This site asks a binder to bury exposed nonpolar side chains while accommodating the arginines, histidines and asparagine around them. It belongs to an exonuclease from Zavarzinia, and the starting design was a 64-residue minibinder. All structures and binding outcomes here were computed, and none came from an assay.

Target: MKYLALDVETAAAMPWSVCQIGVVGFDAVGETEAFGTLVQPGCVFAPFNIRIHGIDDDRVAGAPDFVTAFSALAPRLDGAIVVSHTFFDRGALTAACERFGADMPDCLWLDSVRIARRAWPGLAGGYRLANLARHLGIRFRHHDATEDARTCGLIVHHALRETGLDLQGMVRALGR

Starting binder: ELEFKAKIYKEGEKVIMIVTGYDEDGNVADLSRYDMMGYDDMVEEAEDIEEEVNVRYEIIDLDQ

In silico complex, binder last:
């Protein structure tokens, strides 16, 4: 039983403007692997996005383009269970695949917000990544794709323990 | 050097964020529109942004 937590950062308002991808693998015990890459976004960085994550033209100067970066990652996602905090990240990757000419892998996407709502109904402060991390005692550093993916994966790990479900049980409970 | 303010509202089922960047003289220097795909709890996400980047936000209900 294994899942991959995934997070992206975007350079601008366009969903396809992916500039960082982070993936952290988990099993029933905990974190098994981590992978991160910067990505050439194919557009000018918006100042607001830079303020949020600190990634700019200089940071991505030596980074692969989306097709190169995602082609290296996609085989790991194929046939996997992938979790992100909301479905924004799936939407961003889908849009980038369409824009730049890559194929989305065949994987099962789960929303860690829905998982968290099931584990902790009515959570004070809501289900944003930072608030869940605070309630669970998870050390949290914002807006690095690998760190955000790790936090997402830890939230799911705790949710499975809280509900007593294994991963397949959670998949069934969410009613794909 | 920009100071950011964000307006968050619903357009039907979508949650939209408009981000305005102001220079030191208070003039608009940047304007962006974000489709906040899958963020039904936008208030909480906006608070997270405000805390990290010192952004002021307004929640505007444009539901007619």
């Amino acid at each position: 039983m294994k899942y991959l937590a995934l997070d992206v950062e975007t350079a601008a308002a366009m969903p396809w403007s992916v500039c960082q991808i982070g993936v952290v693998g988990f099993d029933a015990v905990g974190e098994t692997e981590a992978f991160g890459t910067l990505v050439q976004p194919g557009c000018v960085f918006a100042p607001f996005n830079i303020r949020i994550h600190g990634i700019d033209d200089d940071r991505v100067a030596g980074a692969p383009d989306f097709v190169t970066a995602f082609s290296a990652l996609a085989p790991r996602l194929d046939g996997a269970i992938v979790v992100s905090h909301t479905f924004f990240d799936r939407g961003a990757l889908t849009a980038a695949c369409e824009r730049f000419g890559a194929d989305m892998p065949d994987c099962l996407w789960l929303d860690s917000v829905r998982i968290a709502r099931r584990a902790w109904p009515g959570l004070a402060g809501g289900y944003r990544l930072a608030n869940l991390a605070r309630h669970l005692g998870i050390r949290f550093r914002h807006h690095d794709a690998t760190e955000d993916a790790r936090t997402c994966g830890l939230i799911v790990h705790h949710a499975l323990r809280e509900t007593g479900l294994d991963l397949q049980g959670m998949v069934r409970a969410l009613g794909r | 050097e920009l100071e950011f303010k964000a307006k968050i509202y619903k357009e039907g089922e979508k949650v939209i964020m408009i981000v305005t960047g102001y220079d030191e003289d208070g003039n608009v220097a940047d304007l962006s529109r974000y489709d906040m795909m899958g963020y039904d709890d936008m208030v909480e996400e906006a608070e997270d942004i405000e805390e990290e980047v010192n952004v002021r936000y307004e929640i505007i209900d444009l539901d007619q």

In the starting model, binder Phe4, Met17, Val19 and Tyr34 on the strands, and Ile49 on the helix, gathered around target Phe48. Acidic residues on that helix lay against target Arg128 and His142. Each mutant was made from the template, meaning the best design so far, and compared with it.

## Mutant 1: F4Y, D30P, V53L

With F4Y, D30P and V53L, the binder was expected to bind much less tightly. The original residues had together covered target Pro47, Phe48, Arg51 and Ile52, and the mutant could not be placed reliably. Proline may have disturbed the third strand, but its effect cannot be separated from the others.

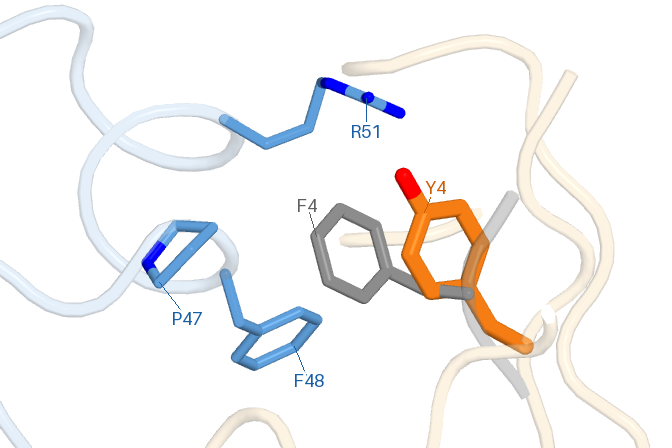
F4Y laid onto the template's pose, with the old side chain gray, the new one orange, and target Pro47, Phe48 and Arg51 blue. These views use one predicted model apiece and draw its polar contacts as dashes; the text counts only contacts that most of the models share.

## Mutant 2: E50L

E50L likely made a far better binder, and this became the template. On the helix, Glu50 had made no lasting contact, whereas leucine reached target Phe48. The pose shifted: binder Val53 gained contact with Phe48 and a backbone hydrogen bond to target Arg51, while binder Met37 left target Phe88. Fuller burial of the Phe48 ring probably explains the gain.

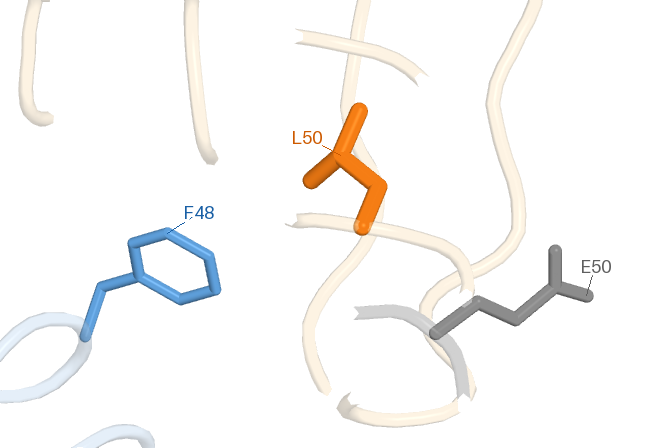
E50L beside target Phe48.

## Mutant 3: V19A, Y34W, E52Y

V19A, Y34W and E52Y yielded a looser predicted binder. Binder Ala19 still touched target Phe48, but Trp34 lost tyrosine's contact with target Ala13 and its hydrogen bond to Asn49, despite reaching target Ile52. Binder Tyr52 gave up glutamate's hydrogen bonds to target His142 and His143. The lost polar contacts may have outweighed the new packing.

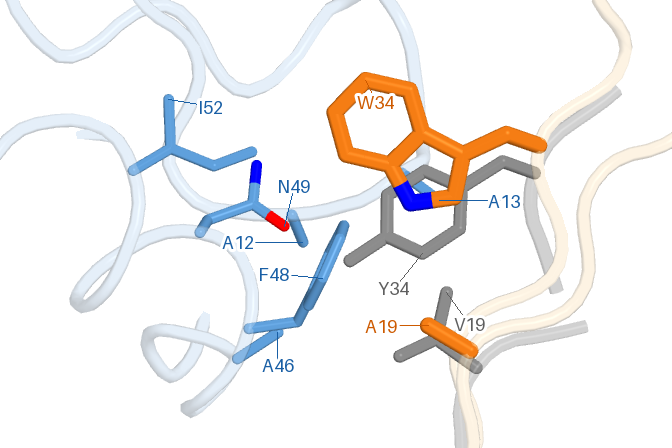
Y34W and V19A, with target Ala13, Phe48, Asn49 and Ile52.

## Mutant 4: L50Q

With L50Q, binding was expected to be much weaker. Glutamine did not keep leucine's hold on target Phe48, and binder Val53 lost the ring too. Since glutamate had also failed to engage it, nonpolar character seems to matter here, beyond simply removing a charge.

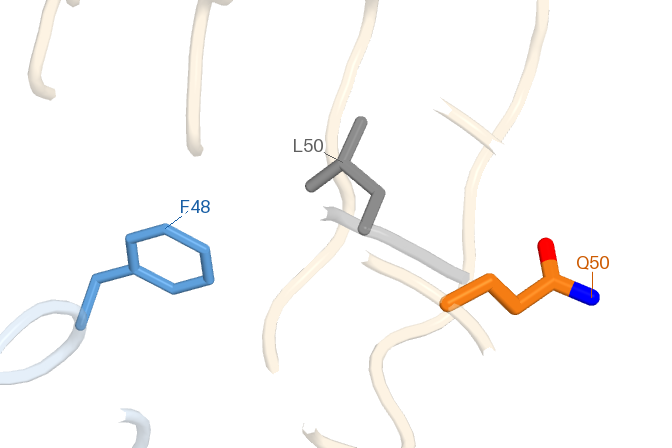
L50Q beside target Phe48.

## Mutant 5: Y34K

Y34K likely made a far poorer binder than the template. From the third strand, Tyr34 had rested against target Ala13, Phe48 and Asn49, hydrogen bonding to the last. Lysine found no stable partner, and binder Ile49 lost Phe48. A flexible, charged chain was presumably a poor substitute for the flat ring.

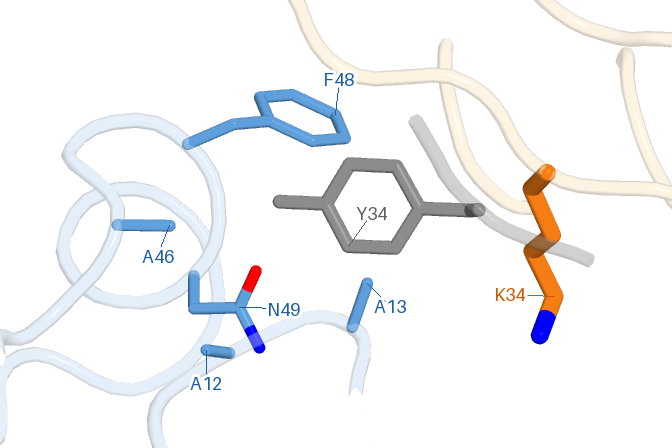
Y34K near target Ala13, Phe48 and Asn49.

## Mutant 6: Y34L

Y34L yielded a much looser binder in the prediction, with no dependable pose. Leucine is nonpolar, but shorter than tyrosine and without a hydroxyl for target Asn49, so hydrophobicity alone appeared insufficient.

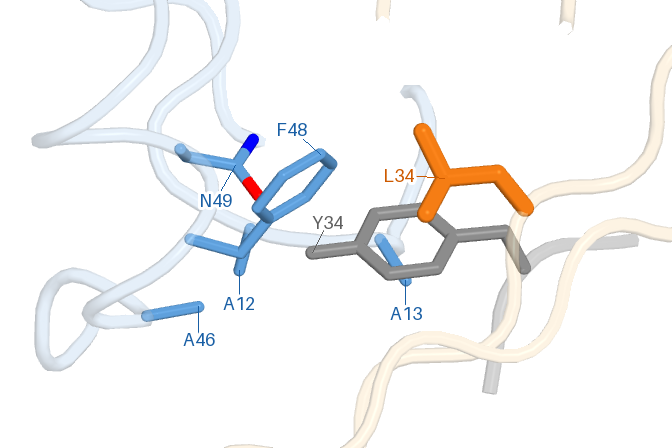
Y34L near target Ala13, Phe48 and Asn49.

## Mutant 7: Y34S

With Y34S, the binder was expected to hold far less tightly, and its placement was uncertain. Serine retained a hydroxyl, but probably lacked both the reach to target Asn49 and the surface to cover Phe48.

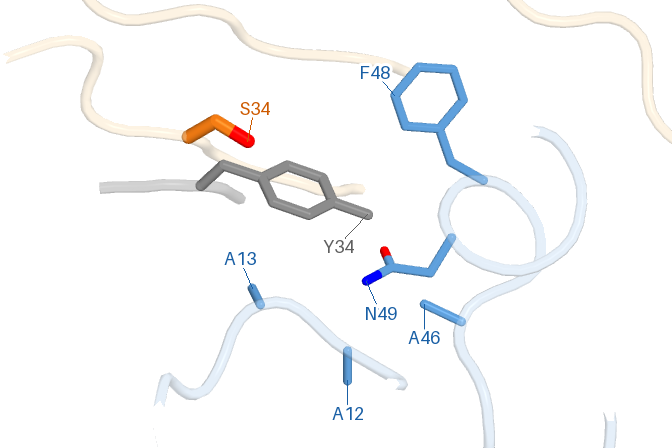
Y34S near target Ala13, Phe48 and Asn49.

## Mutant 8: F4K, D30H, E45K

F4K, D30H and E45K likely made a much poorer binder, and no convincing complex emerged. Binder Phe4 had covered target Pro47, Phe48 and Arg51, while binder Asp30 met Pro47 and Glu45 only grazed target Arg128. Lost nonpolar packing or added positive charge near arginines could each have contributed.

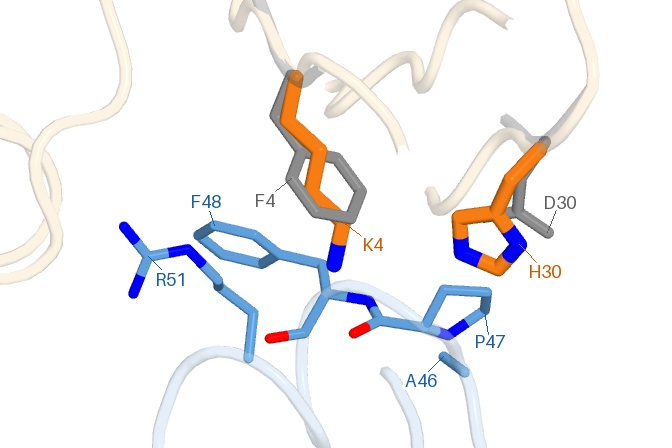
F4K and D30H laid onto the template's pose, with target Pro47, Phe48 and Arg51.

## Mutant 9: R33K, Y34L, V53A

R33K, Y34L and V53A yielded a far looser predicted binder without a reliable pose. Binder Arg33 had scarcely met target Ala13, whereas Val53 had lain against target Phe48, Arg51 and Ile52. Y34L had been very costly alone and may suffice as an explanation.

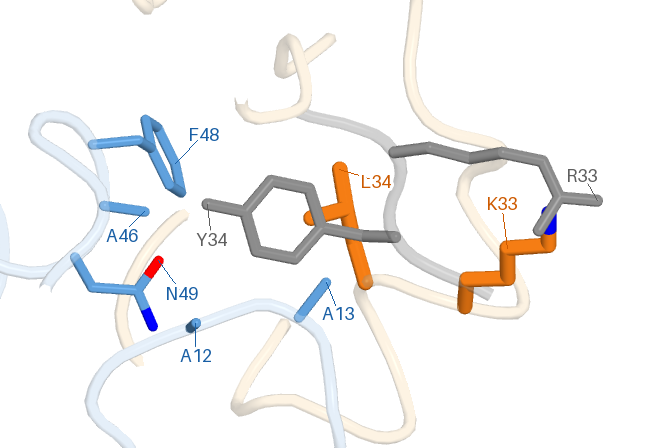
Y34L and R33K near target Ala13, Phe48 and Asn49.

## Mutant 10: V19Q

With V19Q, the binder was expected to bind less tightly. Glutamine on the second strand still touched target Phe48, but the pose moved and binder Ile49 and Val53 lost that ring as Met17 gained it. The longer, polar side chain may have unsettled the cluster.

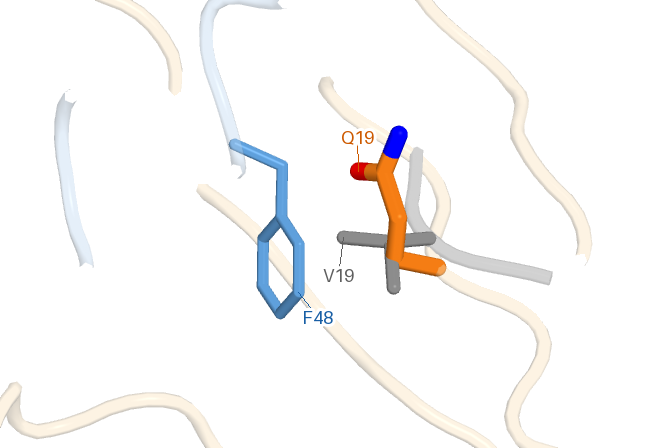
V19Q beside target Phe48.

## Mutant 11: M17Q, E52P, V53A

M17Q, E52P and V53A likely made a poorer binder. Binder position 17 only brushed target Phe48 before and after. Proline lost the hydrogen bonds to target His142 and His143, and alanine kept little of valine's packing. Proline may also have distorted the binder's helix, where Ile49 lost Phe48, but no single cause was isolated.

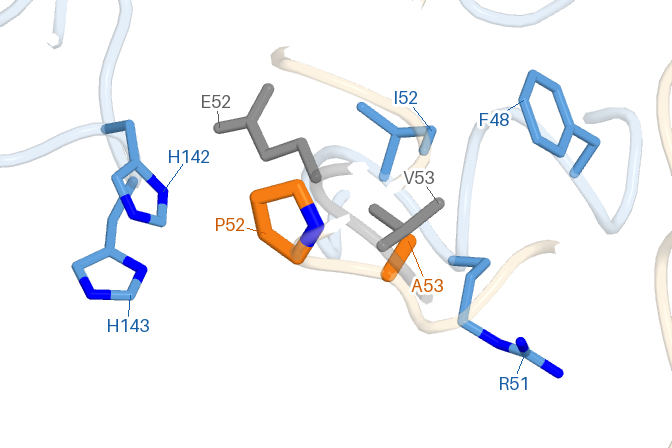
V53A and E52P, with target Phe48, Arg51, Ile52, His142 and His143.

## Mutant 12: N54K

N54K yielded a tighter predicted binder and joined E50L in the template. Neither asparagine nor lysine at this loop position touched the target consistently, so the contacts do not explain the gain.

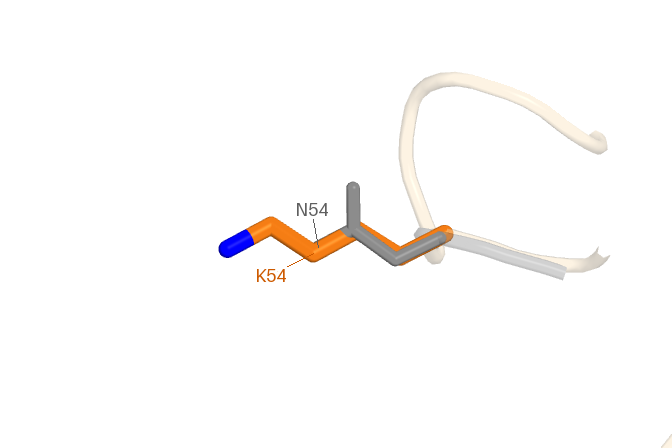
N54K, with no target residue close enough to draw.

## Mutant 13: F4Q, Y34R, L50M

With F4Q, Y34R and L50M, binding was expected to weaken greatly. All three original side chains had contacted target Phe48, and the mutant had no trustworthy pose. Losing binder Tyr34 was a plausible cause, given the single substitutions there.

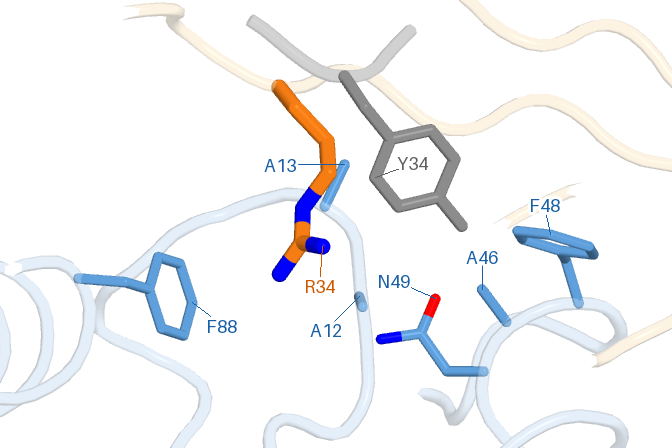
Y34R laid onto the template's pose, with target Ala13, Phe48, Asn49 and Phe88.

## Mutant 14: D40W

D40W likely made a poorer binder than the template. In a binder loop, Asp40 had formed a salt bridge with target Arg114, although it also sat near target Asp111. Tryptophan made no persistent contact, the pose shifted, and binder Ile49 and Val53 left target Phe48. The salt bridge may have helped orient the binder.

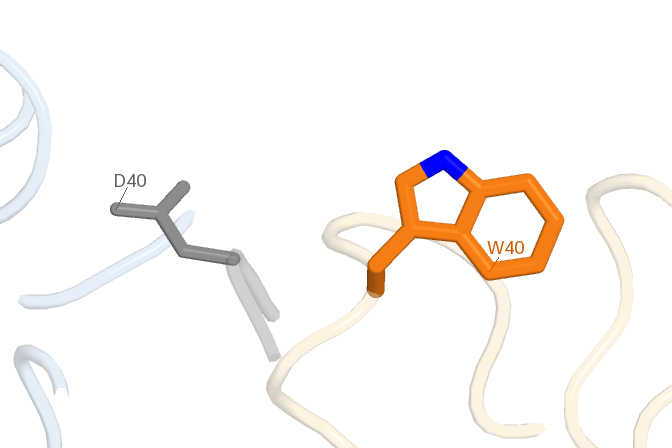
D40W, with the template laid onto the new pose and no target residue close enough to draw.

## Mutant 15: L2F, Y34K, D40S

L2F, Y34K and D40S yielded a much looser predicted binder that could not be positioned with confidence. Binder Leu2 had touched target Pro47, and serine could not replace aspartate's salt bridge. Y34K, already very damaging alone, could account for the loss.

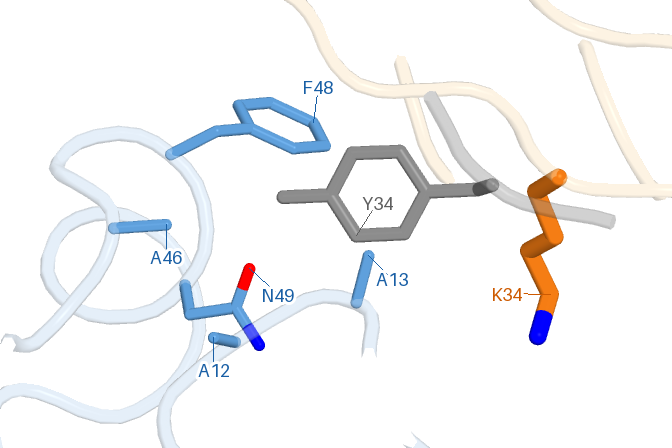
Y34K with target Ala13, Phe48 and Asn49.

## Mutant 16: F4L, L31E, V53G

With F4L, L31E and V53G, the binder was expected to bind more tightly, and all three were kept. Binder Leu4 preserved phenylalanine's contacts with target Pro47, Phe48 and Arg51, while position 31 remained without a steady partner. Binder Gly53 lost valine's packing but made a backbone hydrogen bond to Arg51. Binder Val55 now met Phe48 and Arg51, and binder Met17 also reached Phe48. Glycine may have made room for Val55, though none of the three substitutions was tested alone.

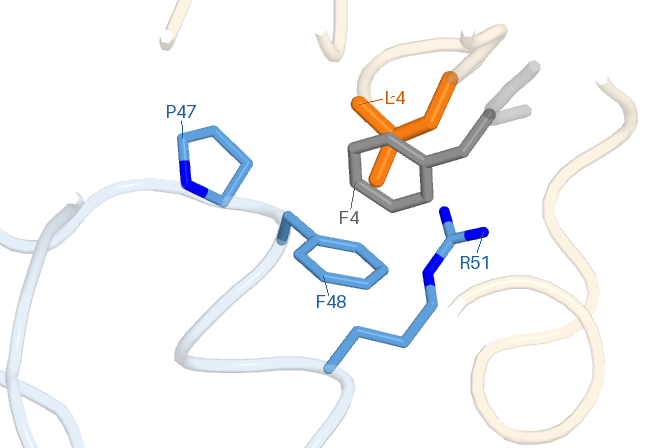
F4L beside target Pro47, Phe48 and Arg51.

## What this target wants

Mutant 16 was the best design overall, carrying F4L, L31E, E50L, V53G and N54K. Its interface was confidently modelled, and it was predicted to bind far better than the start.

Final binder: ELELKAKIYKEGEKVIMIVTGYDEDGNVADESRYDMMGYDDMVEEAEDILEEGKVRYEIIDLDQ

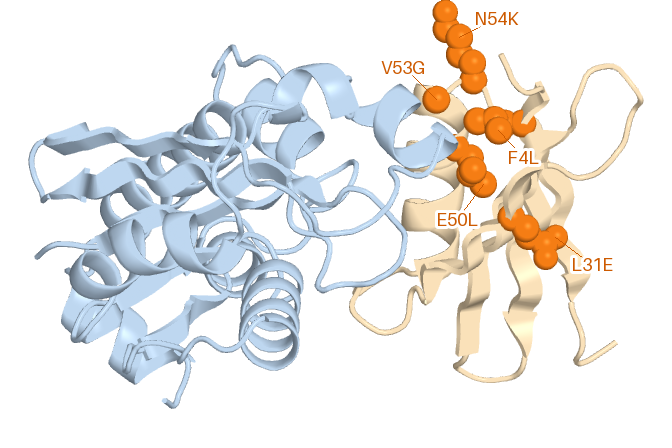
The final complex, with the target pale blue, the binder pale orange and side chains that differ from the start as orange spheres.

The predictions favor a nonpolar enclosure for target Phe48, built from binder positions 4, 17, 19, 34, 49, 50 and 55. Leucine suited position 50 far better than glutamate or glutamine, valine suited 19 better than glutamine, and position 4 accommodated phenylalanine or leucine. Position 34 favored tyrosine, probably because it combines a broad ring with a hydrogen bond to target Asn49.

Around that core, the favored model paired binder Asp40 with target Arg117, binder Glu44 and Asp48 with target Arg128, binder Glu52 with target His143, and the backbone of binder Gly53 with target Arg51. The predictions argue against replacing the binder's Tyr34, putting polar side chains into the enclosure or removing acidic partners at the rim. They also caution against proline in a strand or helix, although that evidence came only from combined substitutions.